A nanobody against a MarR family regulator from Kocuria

The starting nanobody covers a helical stretch near the C-terminus of its target, a MarR family winged helix-turn-helix transcriptional regulator from Kocuria. This surface mixes charged side chains with alanine and valine. All structures and binding effects here are computed predictions, not measurements.

Target sequence: MFVDLLLTAAREFHVCQGEDPGIIELTATETNVMRFLDSHPGATPSEAAAATGLRRSNLSAALRALEHKGLVERAGDDRDRRSVRLHPTPLAQTNLARLHALWRRALEEALEGDRSGLDEAVDLLARLEAGRARARTRSAGAP

Starting nanobody: QVQLVESGGGLVQPGRSLRLSCAASGYTGTFAYMAWYRQAPGKQRELVASIYYTGYTEYADSVKGRFTISRDNGKNTVYLQMNSLKPEDTAVYYCNVQALEYWGQGTQVTVSS

Computed backbone of the complex, before any changes:
Amino acid sequence: MFVDLLLTAAREFHVCQGEDPGIIELTATETNVMRFLDSHPGATPSEAAAATGLRRSNLSAALRALEHKGLVERAGDDRDRRSVRLHPTPLAQTNLARLHALWRRALEEALEGDRSGLDEAVDLLARLEAGRARARTRSAGAP
Amino acid sequence: QVQLVESGGGLVQPGRSLRLSCAASGYTGTFAYMAWYRQAPGKQRELVASIYYTGYTEYADSVKGRFTISRDNGKNTVYLQMNSLKPEDTAVYYCNVQALEYWGQGTQVTVSS
């Protein structure tokens, strides 16, 4: 029950992007890449692929789409012309701010202004995230 | 970029106390998860204590009753009060925020006669 509700809620907040024509919509894959780059500006495509778990072909497609949308730009590395560094654009930062505002509004509307239990839910989700992260670290480190 | 700075480590005798601090910079929000981990020589890094957004805490069994984790949300700072220190507590202590995403450089705690 709980995991099904979590996945359903995540889908609902993802699809609500279409409610604001000023938001540049992202696929789930593009969102994953953009979240990584926001935290790691200047990352290489190899680093982004490793962090997101994407195959190189899928990452390349996502990066082309993000560049076309004006959300990511590539910069060369002066020391190695084959190296590329990936940067979120100012438009990406603006788009993220719009998404956060939309999500806050959608959340408040869904709760009808009653925020009781929300802080405890944040705790629960943070516990789940930390527990899953520890599990992944143990699996990746096993010989 | 988020940077974490630990302080408060050192060499102390068994039974004594230390207080560790970790200040975060480069982040404008409030972290939902802050934690202390430790790693002794030859061992895997282990969770010592966690503190959450509401102030809910969790402790490893080996430190429960002796260690207290706390946070100051206004300063994005997490603390670890370590009382009744034992030689088994000797380790490098690491601050962690955001579910293993951001780590400090670590501070050495040595408990020895």
């Amino acid at each position: 029950m709980f995991v099904d509700l979590l996945l359903t809620a995540a889908r609902e907040f993802h699809v609500c992007q279409g409610e604001d024509p000023g938001i540049i919509e992202l696929t789930a894959t593009e969102t994953n890449v953009m979240r990584f780059l926001d935290s790691h500006p200047g990352a290489t495509p190899s680093e982004a692929a490793a962090a997101t778990g994407l195959r190189r072909s899928n990452l390349s497609a996502a990066l082309r789409a993000l560049e076309h949308k004006g959300l990511v730009e590539r910069a060369g590395d002066d020391r190695d012309r084959r190296s590329v560094r990936l940067h979120p654009t100012p438009l990406a930062q603006t788009n993220l701010a719009r998404l956060h505002a939309l999500w806050r509004r959608a959340l408040e509307e869904a709760l009808e202004g009653d925020r009781s239990g929300l802080d405890e839910a944040v705790d629960l989700l943070a516990r789940l995230e930390a527990g899953r992260a520890r599990a992944r670290t143990r699996s990746a480190g096993a010989p | 970029q988020v940077q974490l700075v630990e302080s408060g480590g050192g060499l102390v005798q068994p039974g004594r106390s230390l207080r560790l601090s970790c200040a975060a910079s480069g982040y404008t929000g409030t972290f939902a998860y802050m934690a202390w981990y430790r790693q002794a020589p030859g061992k895997q890094r282990e969770l010592v204590a966690s503190i959450y957004y509401t102030g809910y805490t969790e402790y490893a069994d080996s430190v429960k009753g002796r260690f207290t984790i706390s946070r100051d949300n206004g300063k994005n700072t997490v603390y670890l009060q370590m009382n009744s220190l034992k030689p088994e507590d000797t380790a490098v202590y690491y601050c962690n925020v955001q579910a293993l995403e951001y780590w400090g450089q670590g501070t050495q705690v040595t408990v020895s006669s």

Numbering is sequential along each chain rather than by an antibody scheme. Changes are always in the nanobody, and each variant is compared with the reference, the best design so far.

What does Tyr53Thr/Glu101Asp do, when Tyr53 in CDR2 rests on the target's Asp119 and Val122 and Glu101 in CDR3 grazes its Ser39 and His40? Computed binding drops sharply, and no reliable pose emerges. Threonine may be too short to cover Val122, though either change could be responsible.

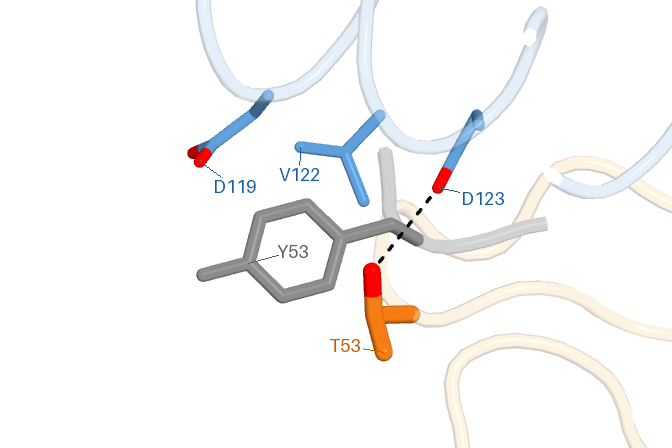
Tyr53Thr near Asp119, Val122 and Asp123, with the old side chain gray, the new one orange and target residues blue. Here and below, any dashes link polar atoms that lie close in one sampled model; the text follows the consensus of the predictions, so the two can differ.

Phe31 in CDR1 has no lasting target contact, while the Tyr53 backbone hydrogen-bonds to the target's Asp123. How does Phe31Ile/Tyr53Leu compare? Predicted binding is essentially unchanged, and the reference stays. Ile31 is also uninvolved, and Leu53 keeps the tyrosine's contacts, suggesting that nonpolar bulk suffices there.

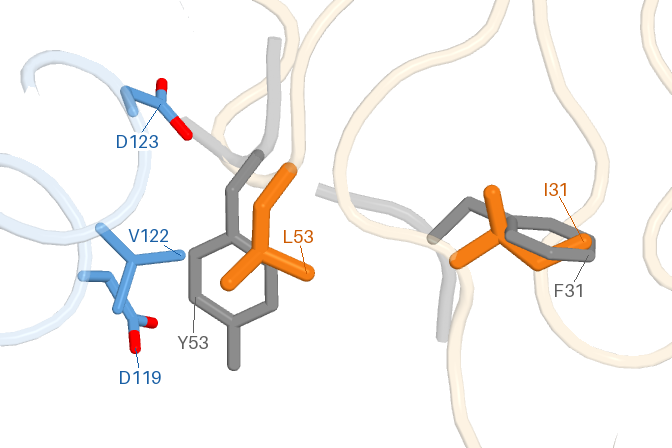
Tyr53Leu/Phe31Ile, with target Asp119, Val122 and Asp123.

What follows from Ala99Lys, where the CDR3 alanine lies against the target's Glu129 and Ala130? The change is expected to hurt badly, and the complex cannot be placed with confidence. Despite the nearby acid, there is probably too little room for lysine.

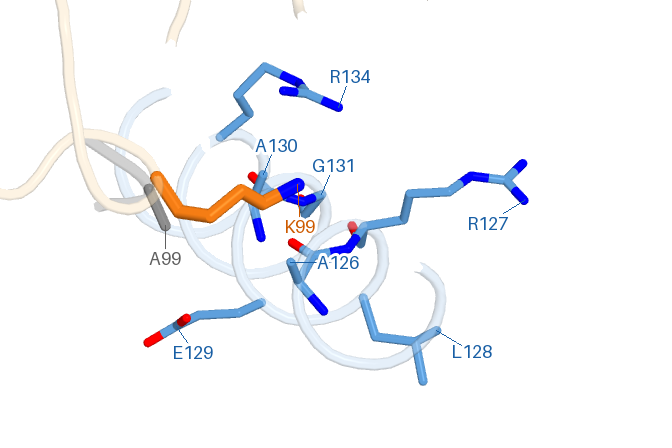
Ala99Lys laid onto the earlier pose, near target Glu129 and Ala130.

In CDR3, Leu100 leans on the target's Ala133 and Arg134, and Tyr102 brushes its Ser39. How does Leu100Ile/Tyr102Met fare? It underperforms in silico. Without a dependable pose, the contacts cannot explain why.

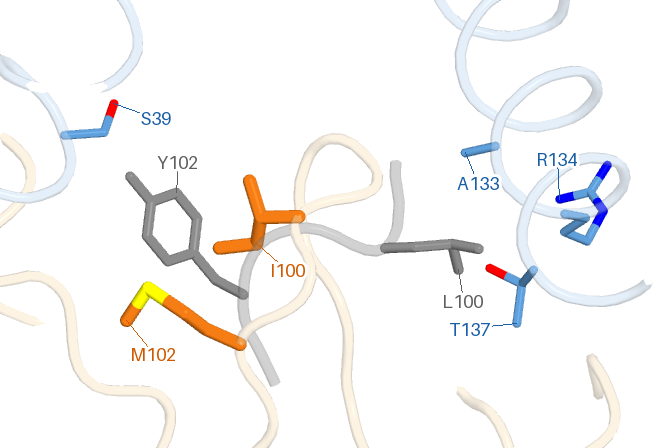
Leu100Ile/Tyr102Met laid onto the earlier pose, near target Ser39, Ala133 and Arg134.

And Thr54Tyr/Tyr102Val, which replaces that same tyrosine and a CDR2 threonine that touches the target's Asp119 and hydrogen-bonds to its Asp123 through side chain and backbone? It scores far below the reference, with no settled pose. A large ring may not fit where the short threonine reaches Asp123, but Val102 could also contribute.

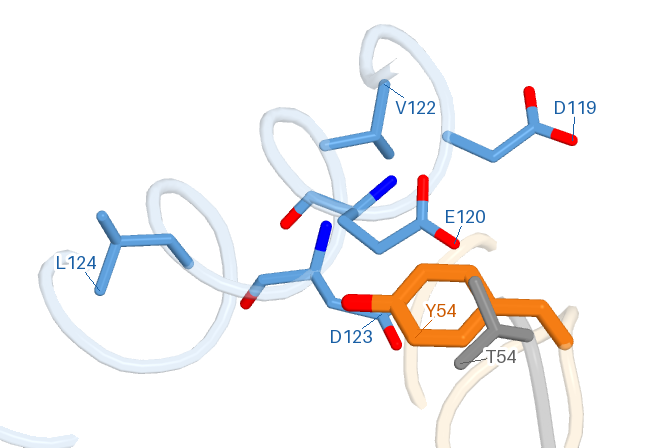
Thr54Tyr laid onto the earlier pose, near target Asp119 and Asp123.

Tyr52 in CDR2 spans the target's Asp123, Ala126 and Arg127, and Ala99 sits against its Ala130. What comes of Tyr52Met/Ala99Phe? Predicted binding is greatly reduced, and the pose is uncertain. Crowding at 99 would fit the lysine result, although losing the ring at 52 may matter too.

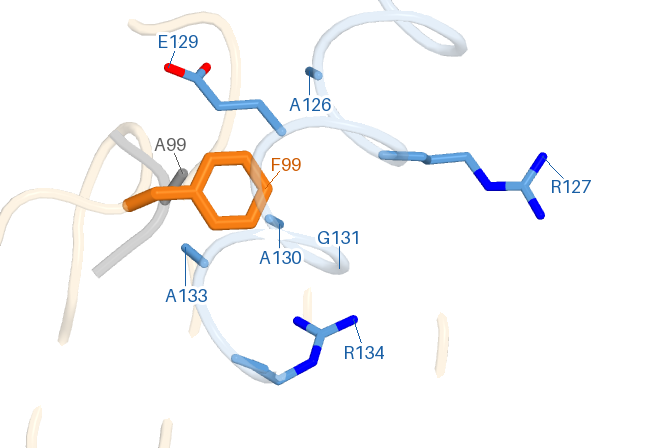
Ala99Phe laid onto the earlier pose, near target Glu129, Ala130 and Ala133.

How about Thr28Lys/Glu101Val, given that Thr28 in CDR1 has no steady partner and Glu101 only skims the target's Ser39 and His40? Computed binding goes up, and this becomes the reference. Lys28 forms a salt bridge with the target's Asp38, a backbone hydrogen bond with Ser39 and a contact with Pro41, while Val101 meets its Ala51. The nanobody's Gln1, Val2 and Tyr27 also reach the target's His40–Pro41 loop. Engaging this second patch probably explains the pair's gain.

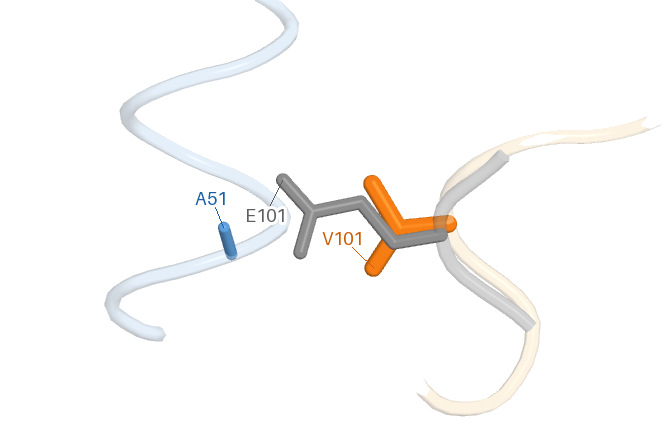
Glu101Val near target Ala51, with the old binder laid onto the new pose.

Ala32 in CDR1 hardly reaches the target's Val122 and Ala126, whereas Leu100 rests on its Ala133 and Arg134. What is the effect of Ala32Tyr/Leu100Thr? The pair is expected to help, and both changes carry forward. Tyr32 covers Val122 and Ala126 and hydrogen-bonds to the target's Glu129, while Thr100 just grazes its His40. Filling the gap at 32 plausibly outweighs the lost leucine packing and contacts lost by the nanobody's Tyr56 and Val101.

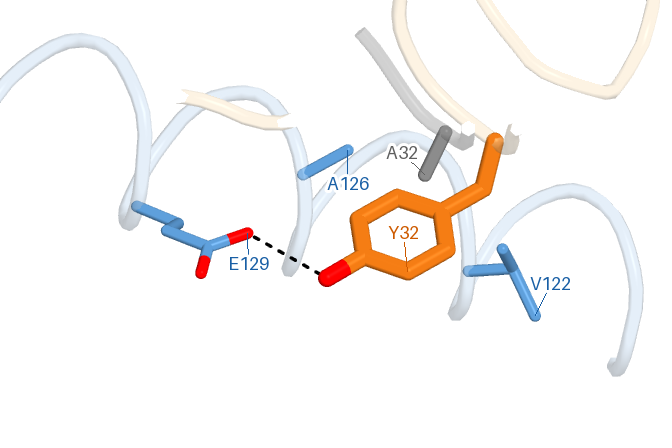
Ala32Tyr with target Val122, Ala126 and Glu129.

What does Lys28Asp/Gln98Leu do, when Lys28 pairs with the target's Asp38 and Gln98 in CDR3 scarcely touches its Glu129? Predicted binding is reduced. Asp28 keeps only the backbone bond to Ser39. Leu98 meets the target's His40, but a hydrogen bond from Tyr102 to its Glu47 disappears. Placing an acid near Asp38 is a likely part of the cost.

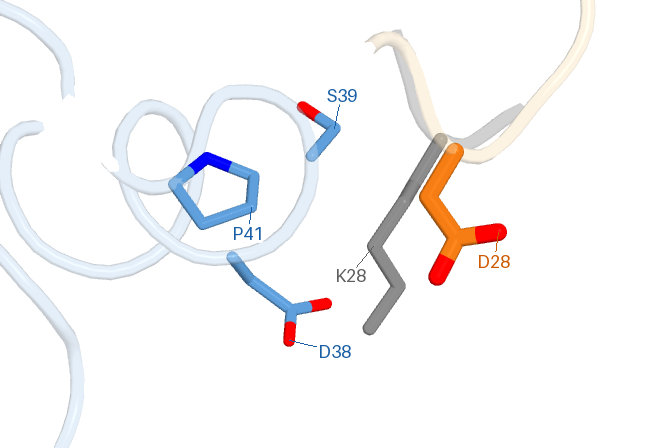
Lys28Asp with target Asp38, Ser39 and Pro41.

Tyr52 lies on the target's Asp123, Ala126 and Arg127, and Tyr53 on its Asp119 and Val122. Where does Tyr52Leu/Tyr53Phe land? It scores far below the reference and finds no trustworthy pose. Since leucine was tolerated at 53, suspicion falls on the missing ring at 52, though the changes are not separated.

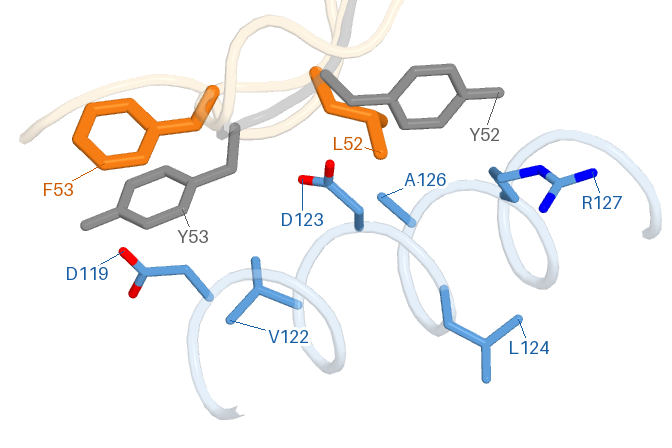
Tyr52Leu/Tyr53Phe laid onto the earlier pose, along target Asp119 to Arg127.

What happens with Gln98Asn, which shortens a side chain only marginally touching the target's Glu129? It outperforms the reference in silico and replaces it. Asn98 remains marginal, but the nanobody's Tyr32, Tyr33 and Tyr37 gain contacts with the target's Glu129, Ala126 and Arg134, respectively, while Val101 leaves its Glu47. The benefit seems indirect, perhaps letting neighbours settle closer.

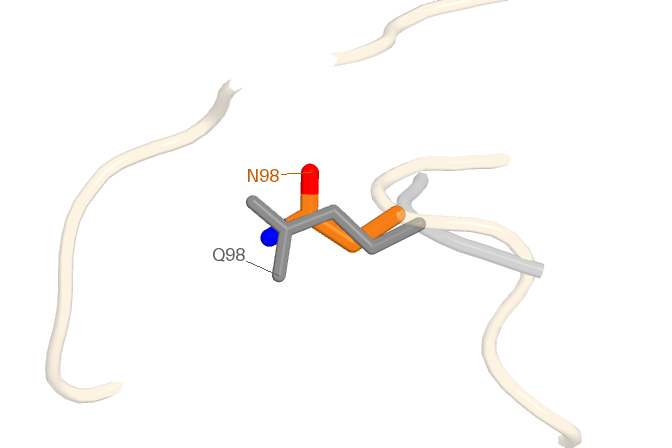
Gln98Asn, with no target residue close enough to draw.

Lys28 now lies on the target's Ser39 and Pro41, and Tyr32 on its Ala126 and Glu129. How does Lys28Asp/Tyr32Ala compare? Computed binding goes down steeply. Asp28 has no stable contact, Ala32 barely reaches the helix, and the nanobody's N-terminus loses bonds to the target's Pro41 and Arg85. Both patches appear to loosen together.

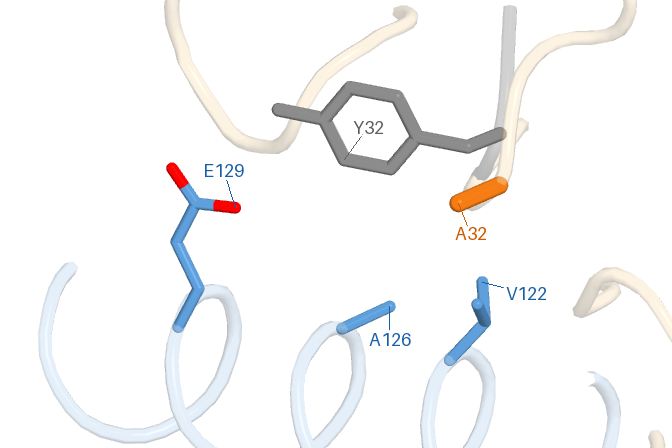
Tyr32Ala with target Val122, Ala126 and Glu129.

What about Tyr53Asn, at the ring covering the target's Asp119 and Val122? It is expected to hurt considerably. The backbone bond to Asp123 survives, but the side-chain packing vanishes, and Tyr32 and Tyr33 lose contacts too. A small polar group seems a poor cover for valine.

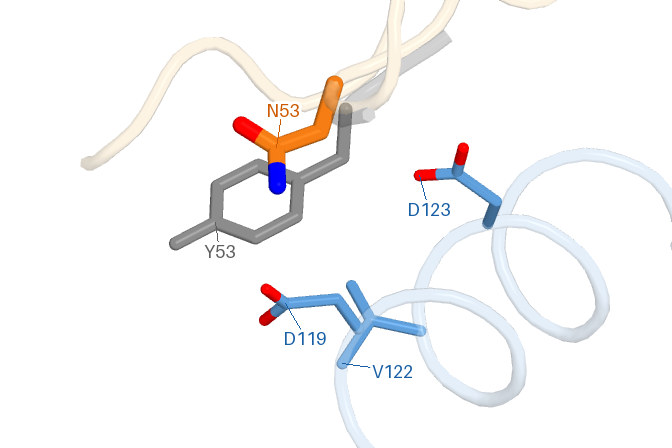
Tyr53Asn with target Asp119, Val122 and Asp123.

How does Tyr53Lys fare, replacing the same ring on the target's Asp119 and Val122? It underperforms by a wide margin in silico, without a credible pose. Charge complementary to the aspartates apparently cannot replace broad nonpolar packing.

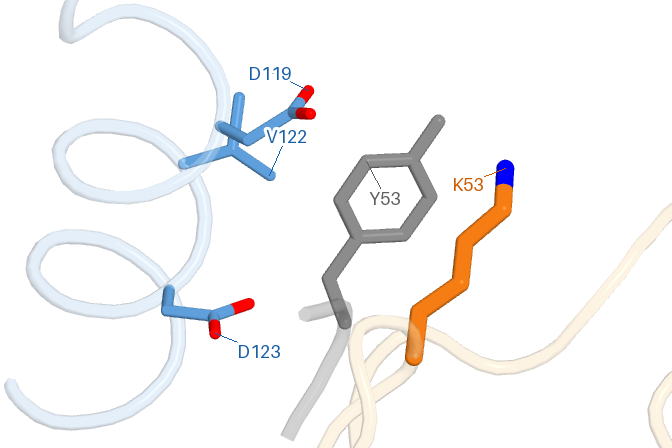
Tyr53Lys with target Asp119, Val122 and Asp123.

What does Tyr52Phe do, removing the hydroxyl from the ring over the target's Asp123, Ala126 and Arg127? Predicted binding holds about level, so the reference stays. Phe52 keeps Asp123 and Arg127 but not Ala126, suggesting that the ring matters more than its hydroxyl.

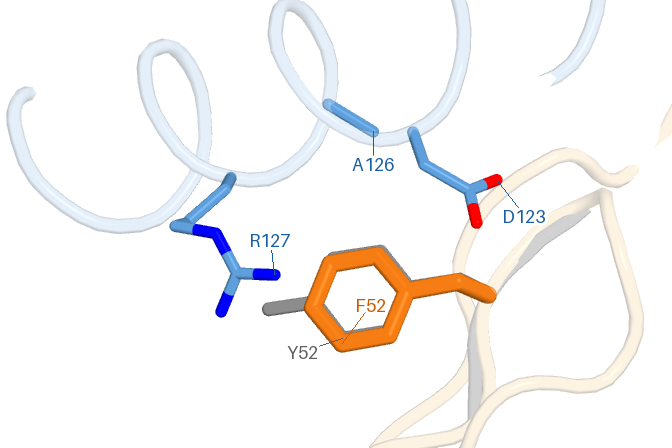
Tyr52Phe with target Asp123, Ala126 and Arg127.

Asn98 grazes the target's Glu129, while Tyr102 now nestles against its Phe36, His40 and Glu47, hydrogen-bonding to the last. What results from Asn98Ser/Tyr102Phe? Predicted binding is much reduced. Phe102 loses the hydrogen bond and the Phe36 contact. Ser98 stays marginal, yet Tyr32 slips off the target's Ala126 and Glu129, so both changes may contribute.

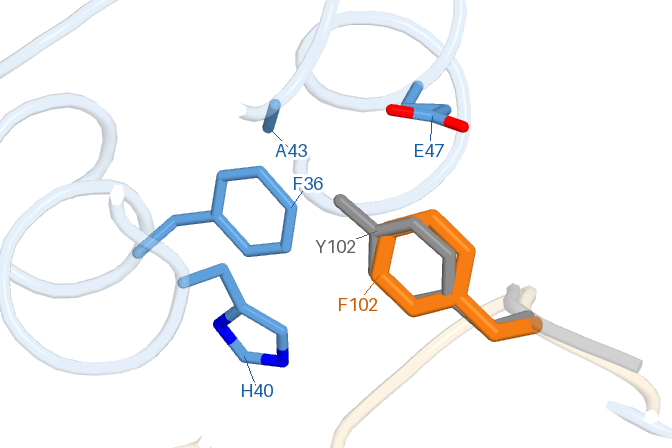
Tyr102Phe with target Phe36, His40 and Glu47.

And Gly26Phe/Val101Ser, where Gly26 in CDR1 brushes the target's Ser39 and Pro41 and Val101 sits on its Ala50 and Ala51? The variant scores below the reference. Phe26 only skims Ser39, and Ser101 loses steady contact. The alanines probably prefer a nonpolar partner, though the glycine's flexibility could also matter.

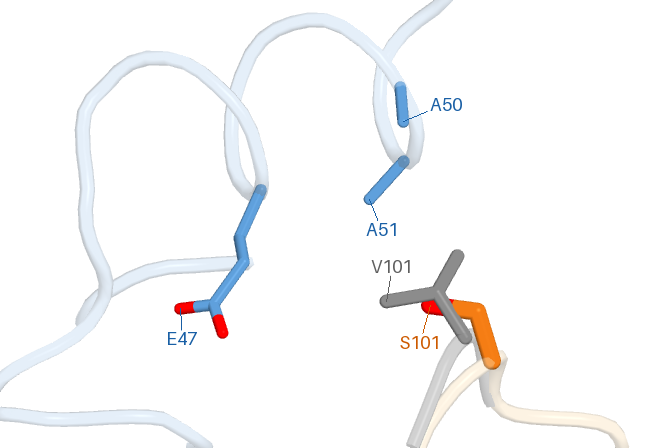
Val101Ser with target Glu47, Ala50 and Ala51.

What is the effect of Asn98His, at the position just touching the target's Glu129? Computed binding falls a long way. His98 only grazes the target's Phe36, His40 and Glu129. Lys28 regains its salt bridge but leaves Pro41, and Tyr33 and Tyr37 lose contacts gained with asparagine. The ring may disturb how its neighbours sit.

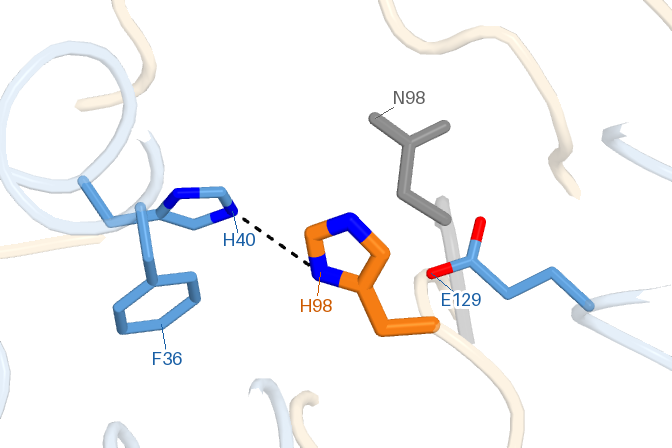
Asn98His near target Phe36, His40 and Glu129, with the old binder laid onto the new pose.

The best design overall carries Thr28Lys/Ala32Tyr/Gln98Asn/Leu100Thr/Glu101Val. It scores far above the start in silico, with a confidently modelled interface.

Final nanobody: QVQLVESGGGLVQPGRSLRLSCAASGYKGTFYYMAWYRQAPGKQRELVASIYYTGYTEYADSVKGRFTISRDNGKNTVYLQMNSLKPEDTAVYYCNVNATVYWGQGTQVTVSS

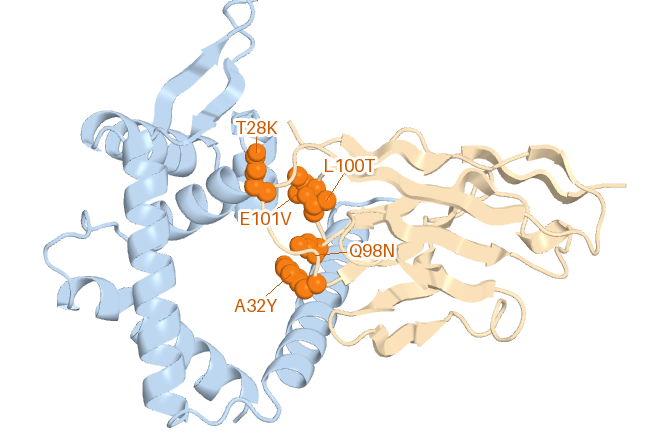
The final complex, with the target pale blue, the nanobody pale orange and changed side chains as orange spheres.

The predictions favor a binder that bridges two patches. Along the target helix from Asp119 to Arg134, they favor an aromatic ring at binder position 52, tyrosine or leucine at 53, threonine at 54 bonding to Asp123, tyrosine at 32 reaching Glu129, and alanine at 99. The binder's Tyr33, Tyr37 and Glu58, never varied, meet the target's Ala130, Arg134 and Arg127, respectively.

On the target patch from Phe36 to Ala51, they favor binder Lys28 along Ser39 and Pro41, Thr100 bonding to His40, nonpolar Val101 on the alanines, and Tyr102 offering its hydroxyl to Glu47. These preferences come from paired changes and are less certain individually. Asparagine does best among the residues tried at 98, apparently by supporting its neighbours. The predictions disfavor bulk at 99 and probably 54, small polar or charged side chains at 53, histidine at 98, and an acid at 28.